How do you grip a protein surface made largely of strands and loops, where much of what is on offer is glycine, alanine and bare backbone, with a few charged and hydrophobic side chains in between? That is the problem this site on a pyridoxamine 5'-phosphate oxidase from the Terrabacteria group poses for a nanobody. Nothing here has been measured: the structures and all effects on binding are model predictions.

The target sequence is: MSGDLRDVLRALPGFPPSLPELSVEEAPEDPTVLFRRWLNDAIAEGSRQPHAFDLLTLRPDGAPVGRVLIVKEIDGRGVHFSTHESSRKGAHLAANPVASMLFFWRESGRSVRLTGTVDSLSDEESARDWEQRPNYDGAPNPDWRLYALAPTEAEFMQAREDRRHVRVEYLLGADGWSRGHVTTPAG

The starting nanobody is: QVQLVESGGGLVQAGGSLRLSCAASGFTYSLNAMAWFRRAPGKEREFVAAIRVGAGLPFYTDSVKGRFTISRDHAKNTVSLQMNSLRPEDTAVYYCAAQERNSSVSNEEKYDYWGQGTRVTVSA

Numbering runs sequentially along each chain, with no antibody scheme. At the start, binder R52, L57, F59, S104 and V105 gather around the target's L172 to D175 segment. Elsewhere, binder S30 rests on target G76, the backbone of A55 hydrogen bonds to target T117, and framework R72 forms a salt bridge with target D119. Each candidate mutates the parent sequence, meaning the best binder so far, and is compared with it.

The first candidate is S to M at position 103, where the CDR3 serine only grazes target A174, D175 and G176. With this mutation, affinity for the target will probably decrease. The model gives no reliable pose, and the serine's faint contacts do not explain the loss. The parent sequence stays.

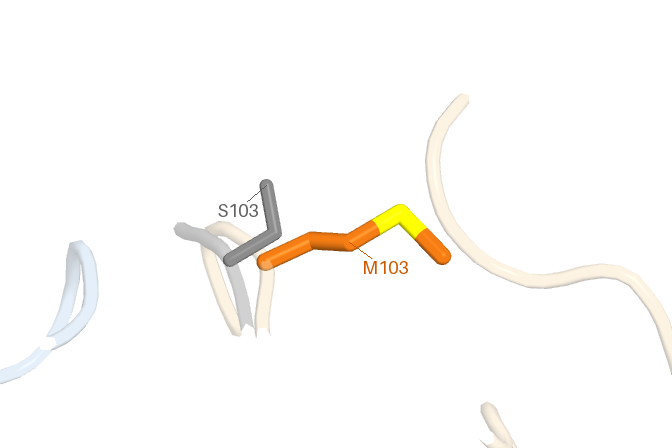
S to M at position 103, with the old side chain in gray and the new in orange; target residues, blue in these close-ups, are too distant to appear here. Throughout, dashed lines are the polar contacts of just the one model drawn; the discussion ignores those that don't recur across predictions.

The next candidate combines G to R at position 56 with N to V at position 102. G56 has no steady partner, while N102 brushes target L172, G176 and W177. Under this pair, predicted affinity moves downward. No trustworthy pose emerges. Losing a flexible glycine could strain CDR2, or losing the amide could unsettle CDR3, but the two effects cannot be separated.

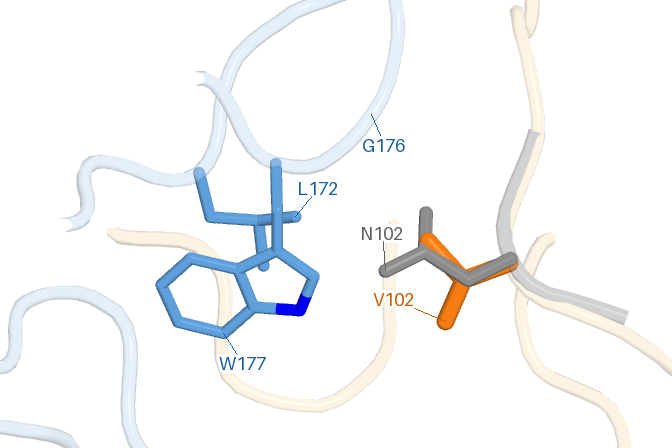
N to V at position 102, overlaid on the parent's pose beside target L172, G176 and W177.

Now take L to V at position 57, where the leucine lies against target L172. Compared with the parent sequence, this is predicted to make a poorer binder. The pose is uncertain, but valine is a carbon shorter and may fail to reach that hydrophobic partner.

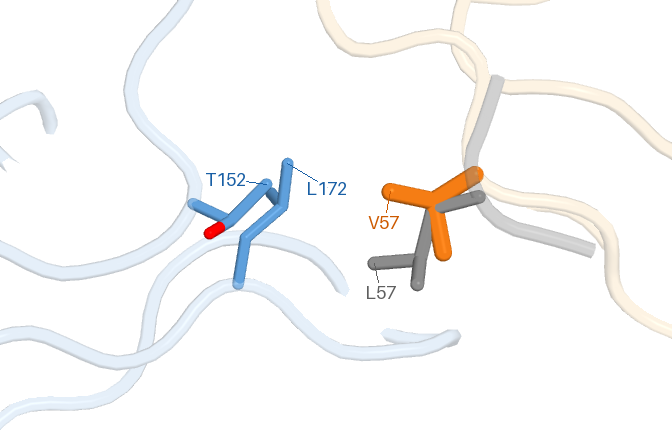
L to V at position 57, with target T152 and L172.

S to K at position 104 replaces a serine that hydrogen bonds to target D175. For this mutation, the model expects binding to rise sharply, and the candidate becomes the parent sequence. The lysine lies against target D175, while binder N102 gains packing on target G176 and a hydrogen bond to the backbone of target W177. A long, positive side chain plausibly suits this acidic loop, although no salt bridge is modelled.

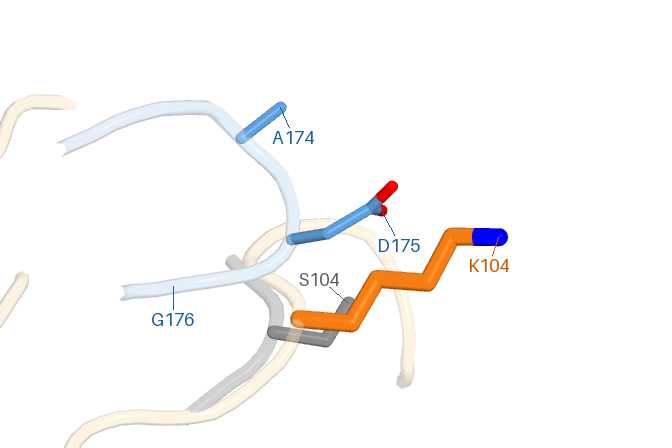
S to K at position 104, with target A174, D175 and G176.

On that background come G to A at position 54 and S to M at position 103. G54 skims target D119 and A150, and S103 still skims target A174 to G176. Following the two mutations, predicted affinity increases, and both are carried forward. A54 now rests on target R77, and binder Y29 gains a hydrogen bond to the same arginine. Binder N102 trades its newly gained contacts for packing on target L172. Since M103 remains peripheral and was unfavorable alone, alanine is the likelier contributor, but neither mutation is isolated on this background.

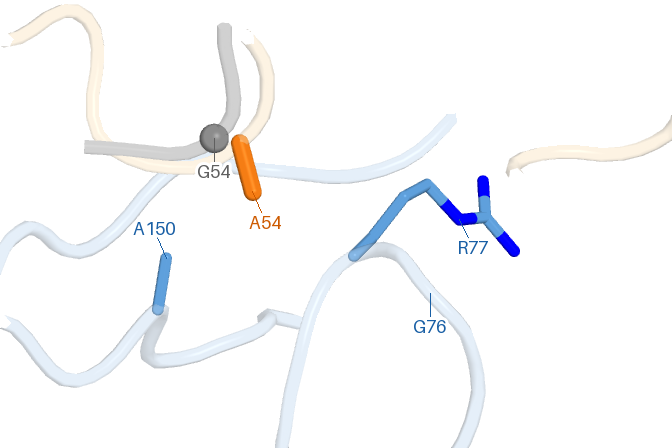
G to A at position 54, with target G76, R77 and A150.

A to F at position 55 changes the residue whose backbone hydrogen bonds to target T117. With phenylalanine here, affinity will probably decrease a great deal. The model cannot place the binder with confidence. A backbone held so near the target strand may leave no room for a ring.

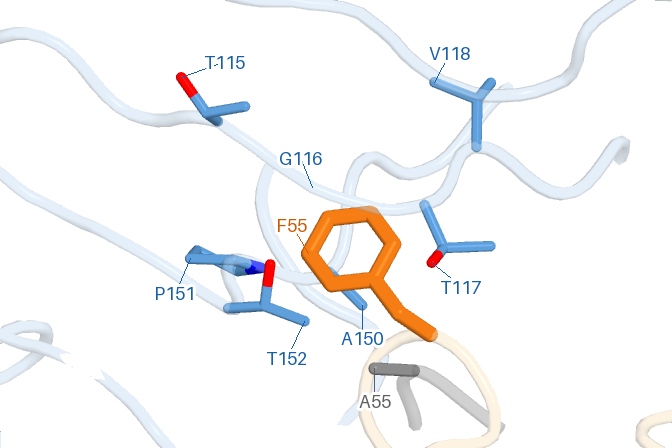
A to F at position 55, overlaid on the parent's pose among target residues including T117, A150, P151 and T152.

Another candidate pairs F to W at position 59 with M to V at position 103. F59 covers target G173 and A174, whereas M103 has only glancing contact with target A174 to G176. Under these mutations, computed affinity moves steeply downward. There is no dependable pose to inspect. The larger indole may fit the turn badly, or branched valine may distort CDR3.

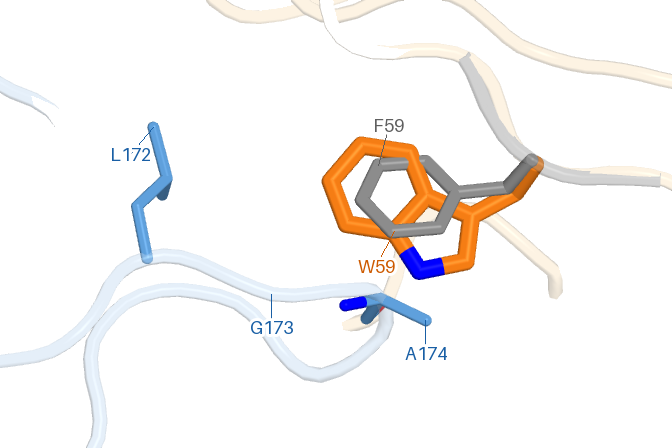
F to W at position 59, overlaid on the parent's pose with target L172, G173 and A174.

K to V at position 104 removes a lysine that, in the current parent's model, only lightly touches target A174 and D175. The result is predicted to be a much poorer binder, with no settled pose. Valine lacks both reach and charge, so the lysine may supply an electrostatic attraction that its light contact understates.

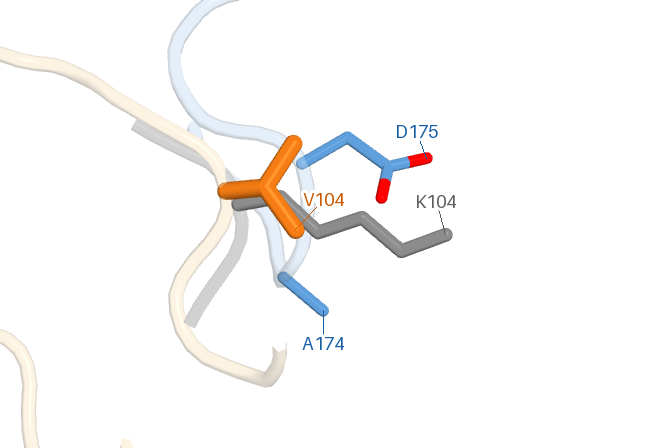
K to V at position 104, overlaid on the parent's pose near target A174 and D175.

A to P at position 55 returns to the alanine bonded through its backbone to target T117. For proline, the model expects binding to fall heavily. It finds no convincing pose. Proline has no backbone NH and restricts the loop's geometry, either of which could disrupt that hydrogen bond.

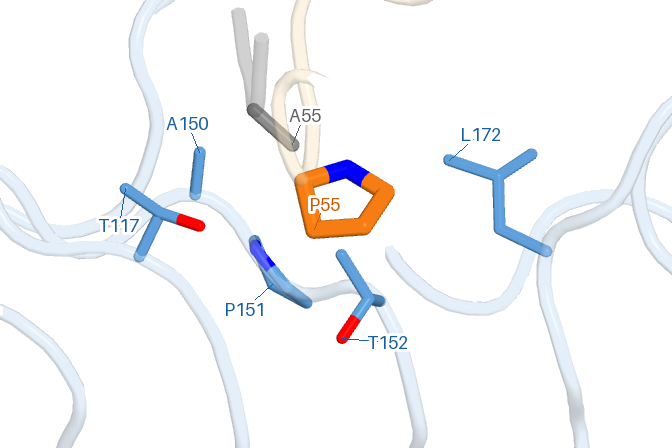
A to P at position 55, overlaid on the parent's pose with target T117, A150, P151, T152 and L172.

Next, A to T at position 54 comes with N to Y at position 102. In the parent sequence, A54 contacts target R77, and N102 contacts target L172 and W177. After these mutations, predicted affinity decreases greatly. Y102 keeps those partners and adds target D30, and binder L57 reaches target T152. However, T54 hardly engages the surface, and binder Y29 loses its packing on target G76 and R77 along with its hydrogen bond. Those losses may outweigh the gains, though neither mutation can be blamed alone.

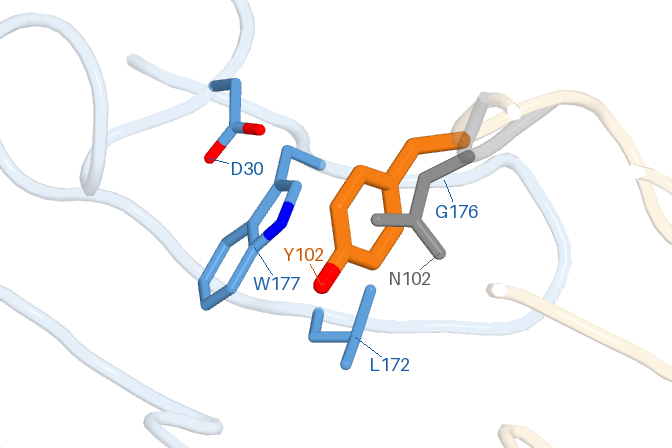
N to Y at position 102, with target D30, L172, G176 and W177.

L to V at position 57 and F to Q at position 59 together alter the side chains covering target L172, G173 and A174. With both in place, affinity will probably drop a long way. No reliable pose is available, but thinning this hydrophobic cover is a reasonable explanation. The valine was already unfavorable on an earlier parent, and the glutamine's share is unknown.

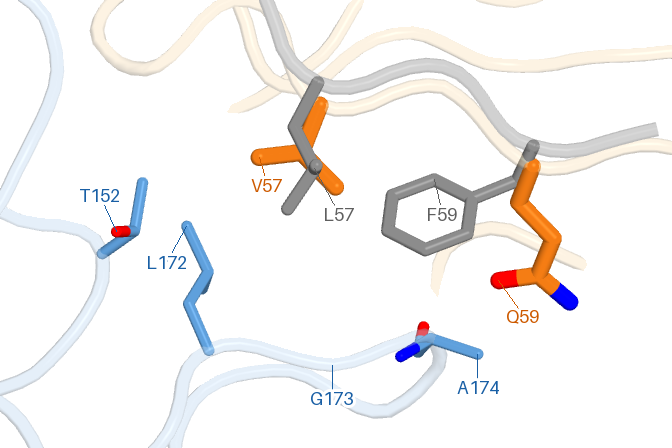
L to V at position 57 and F to Q at position 59, with target T152, L172, G173 and A174.

A to Y at position 54 puts an aromatic ring where a methyl group meets target R77. Under this mutation, modelled affinity moves upward, and Y54 joins the parent sequence. The tyrosine lies against both target G76 and R77. Binder L57 adds contact with target T152, while N102 gives up its packing on target W177. A flat ring likely suits the exposed glycine backbone and the arginine next to it.

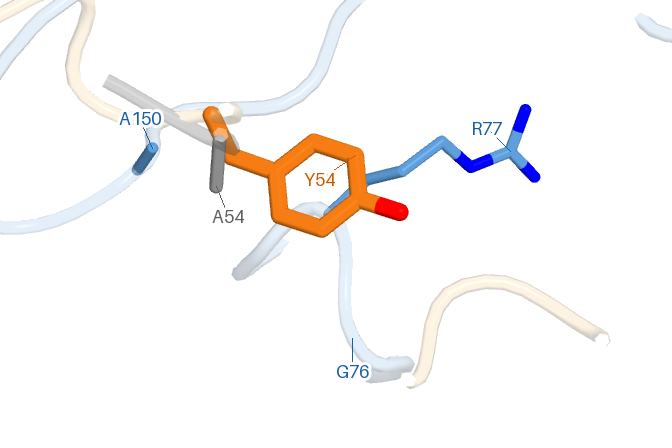
A to Y at position 54, with target G76, R77 and A150.

Y to D at position 54 exchanges that ring on target G76 and R77 for a short acid. Against the parent sequence, this is predicted to leave a far poorer binder. D54 makes only marginal contact and binder Y29 loses its hold on target G76 and R77, although M103 gains target G176. An acid might be expected to pair with the arginine, but target D119 is also close, so repulsion may add to the cost of lost packing.

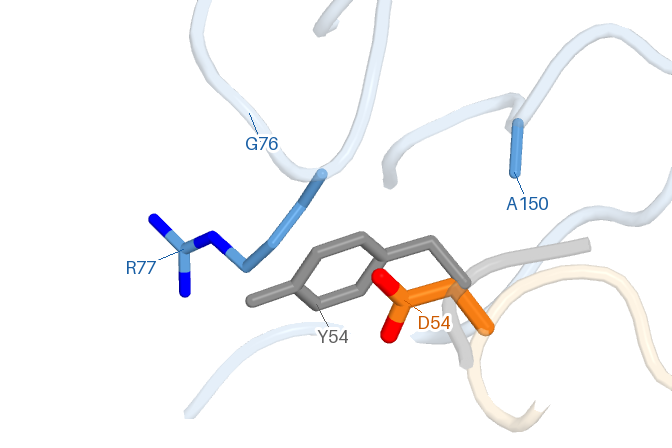
Y to D at position 54, with target G76, R77 and A150.

N to V at position 102 now appears alone, replacing an asparagine that rests on target L172. Here the model expects binding to fall. The valine sits on target G176 and W177 instead, and binder Y29 slips off target G76. The polar, unbranched asparagine may position CDR3 better, but the contacts do not settle the cause.

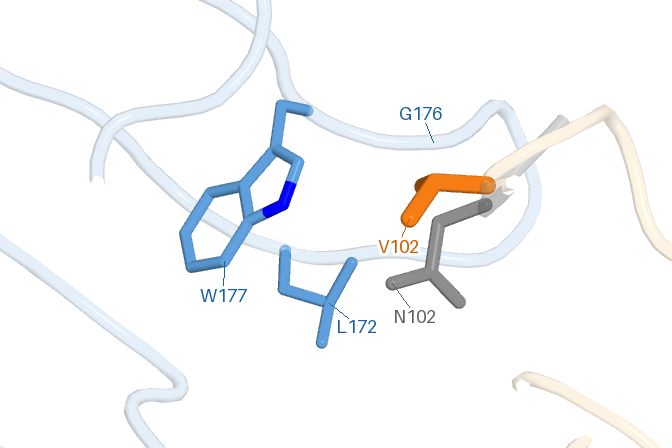
N to V at position 102, with target L172, G176 and W177.

N to Q at position 32 lengthens a CDR1 amide that just reaches target G76. Following this mutation, predicted affinity is roughly maintained, and the parent sequence is kept. Q32 hydrogen bonds to the backbone of target G76, while binder Y29 loses its packing there. The new bond may do little more than repay the cost of displacing water and ordering a longer side chain.

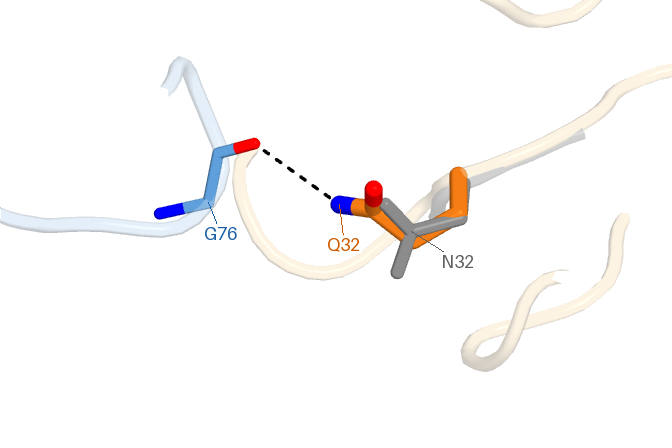
N to Q at position 32, with target G76.

Y to L at position 54 swaps the ring lying on target G76 and R77 for an aliphatic side chain. With leucine, affinity will probably decrease substantially. L54 contacts target R77 and A150. Binder Y29 gains target D75 but loses its hydrogen bond to target R77, and binder L57 comes off target L172. Hydrophobic bulk alone seems insufficient, perhaps because leucine's shape displaces the neighboring contacts.

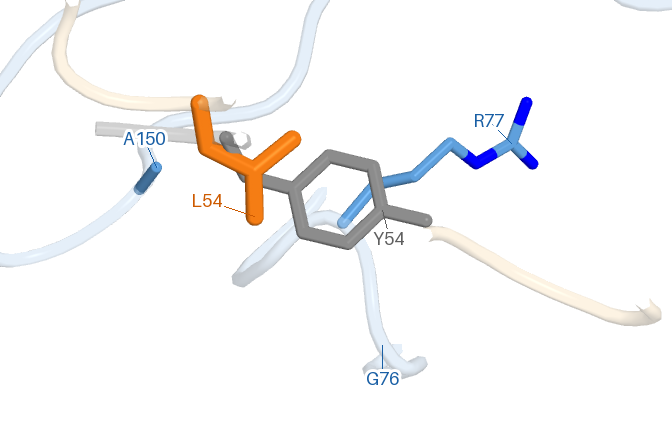
Y to L at position 54, with target G76, R77 and A150.

Consider R to K at position 52 together with K to F at position 104. R52 lies on target L172 and hydrogen bonds to the backbone of target G173 and A174, while K104 rests against target D175. For this pair, computed affinity moves far downward, and no credible pose remains. Lysine cannot reproduce arginine's spread of hydrogen bond donors, and phenylalanine removes a positive charge beside an acid, so either could be responsible.

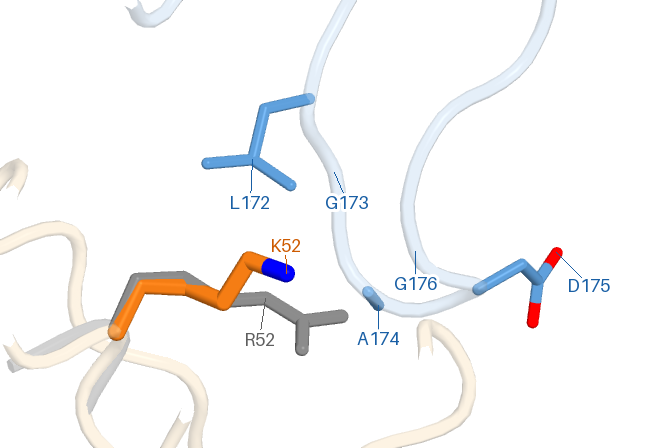
R to K at position 52, overlaid on the parent's pose along target L172 to G176.

The best design overall carries G to Y at position 54, S to M at position 103 and S to K at position 104. It is predicted to bind far better than the start, with a confidently modelled interface.

Its sequence is: QVQLVESGGGLVQAGGSLRLSCAASGFTYSLNAMAWFRRAPGKEREFVAAIRVYAGLPFYTDSVKGRFTISRDHAKNTVSLQMNSLRPEDTAVYYCAAQERNMKVSNEEKYDYWGQGTRVTVSA

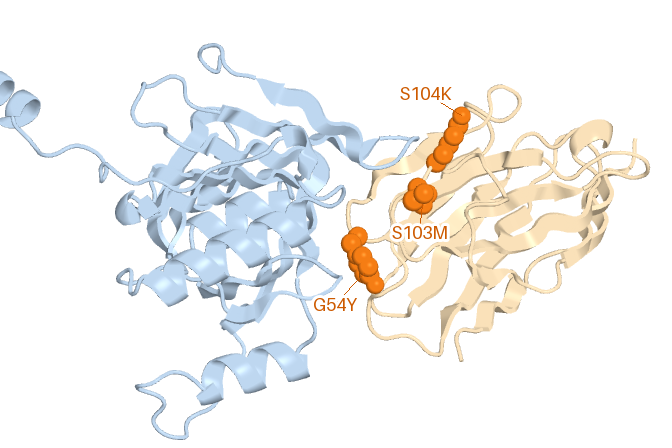
The whole final complex, with the target in pale blue, the binder in pale orange and the side chains that differ from the start as orange spheres.

For this target, the predictions favor a binder that holds two patches together. At the target's L172 to D175 segment, they favor binder R52 for backbone hydrogen bonds, L57 and F59 for hydrophobic cover, asparagine at 102, and a long, positive side chain at 104. Binder V105 adds a backbone-to-backbone bond with target A174, while M103 has no demonstrated benefit of its own. At target G76 and R77, they favor tyrosine at binder position 54, with Y29 keeping its hydrogen bond to the arginine. Binder A55 and R72 complete the interface at target T117 and D119.

The changes to avoid, on these predictions, are a bulky ring or proline at 55, aspartate or leucine at 54, and valine at 57, 102 or 104. The case for keeping R52 and F59 is less direct, since it rests on their contacts and on paired mutations. Judge any new contact by what happens to its neighbors, because several candidates gain one without any predicted gain in binding.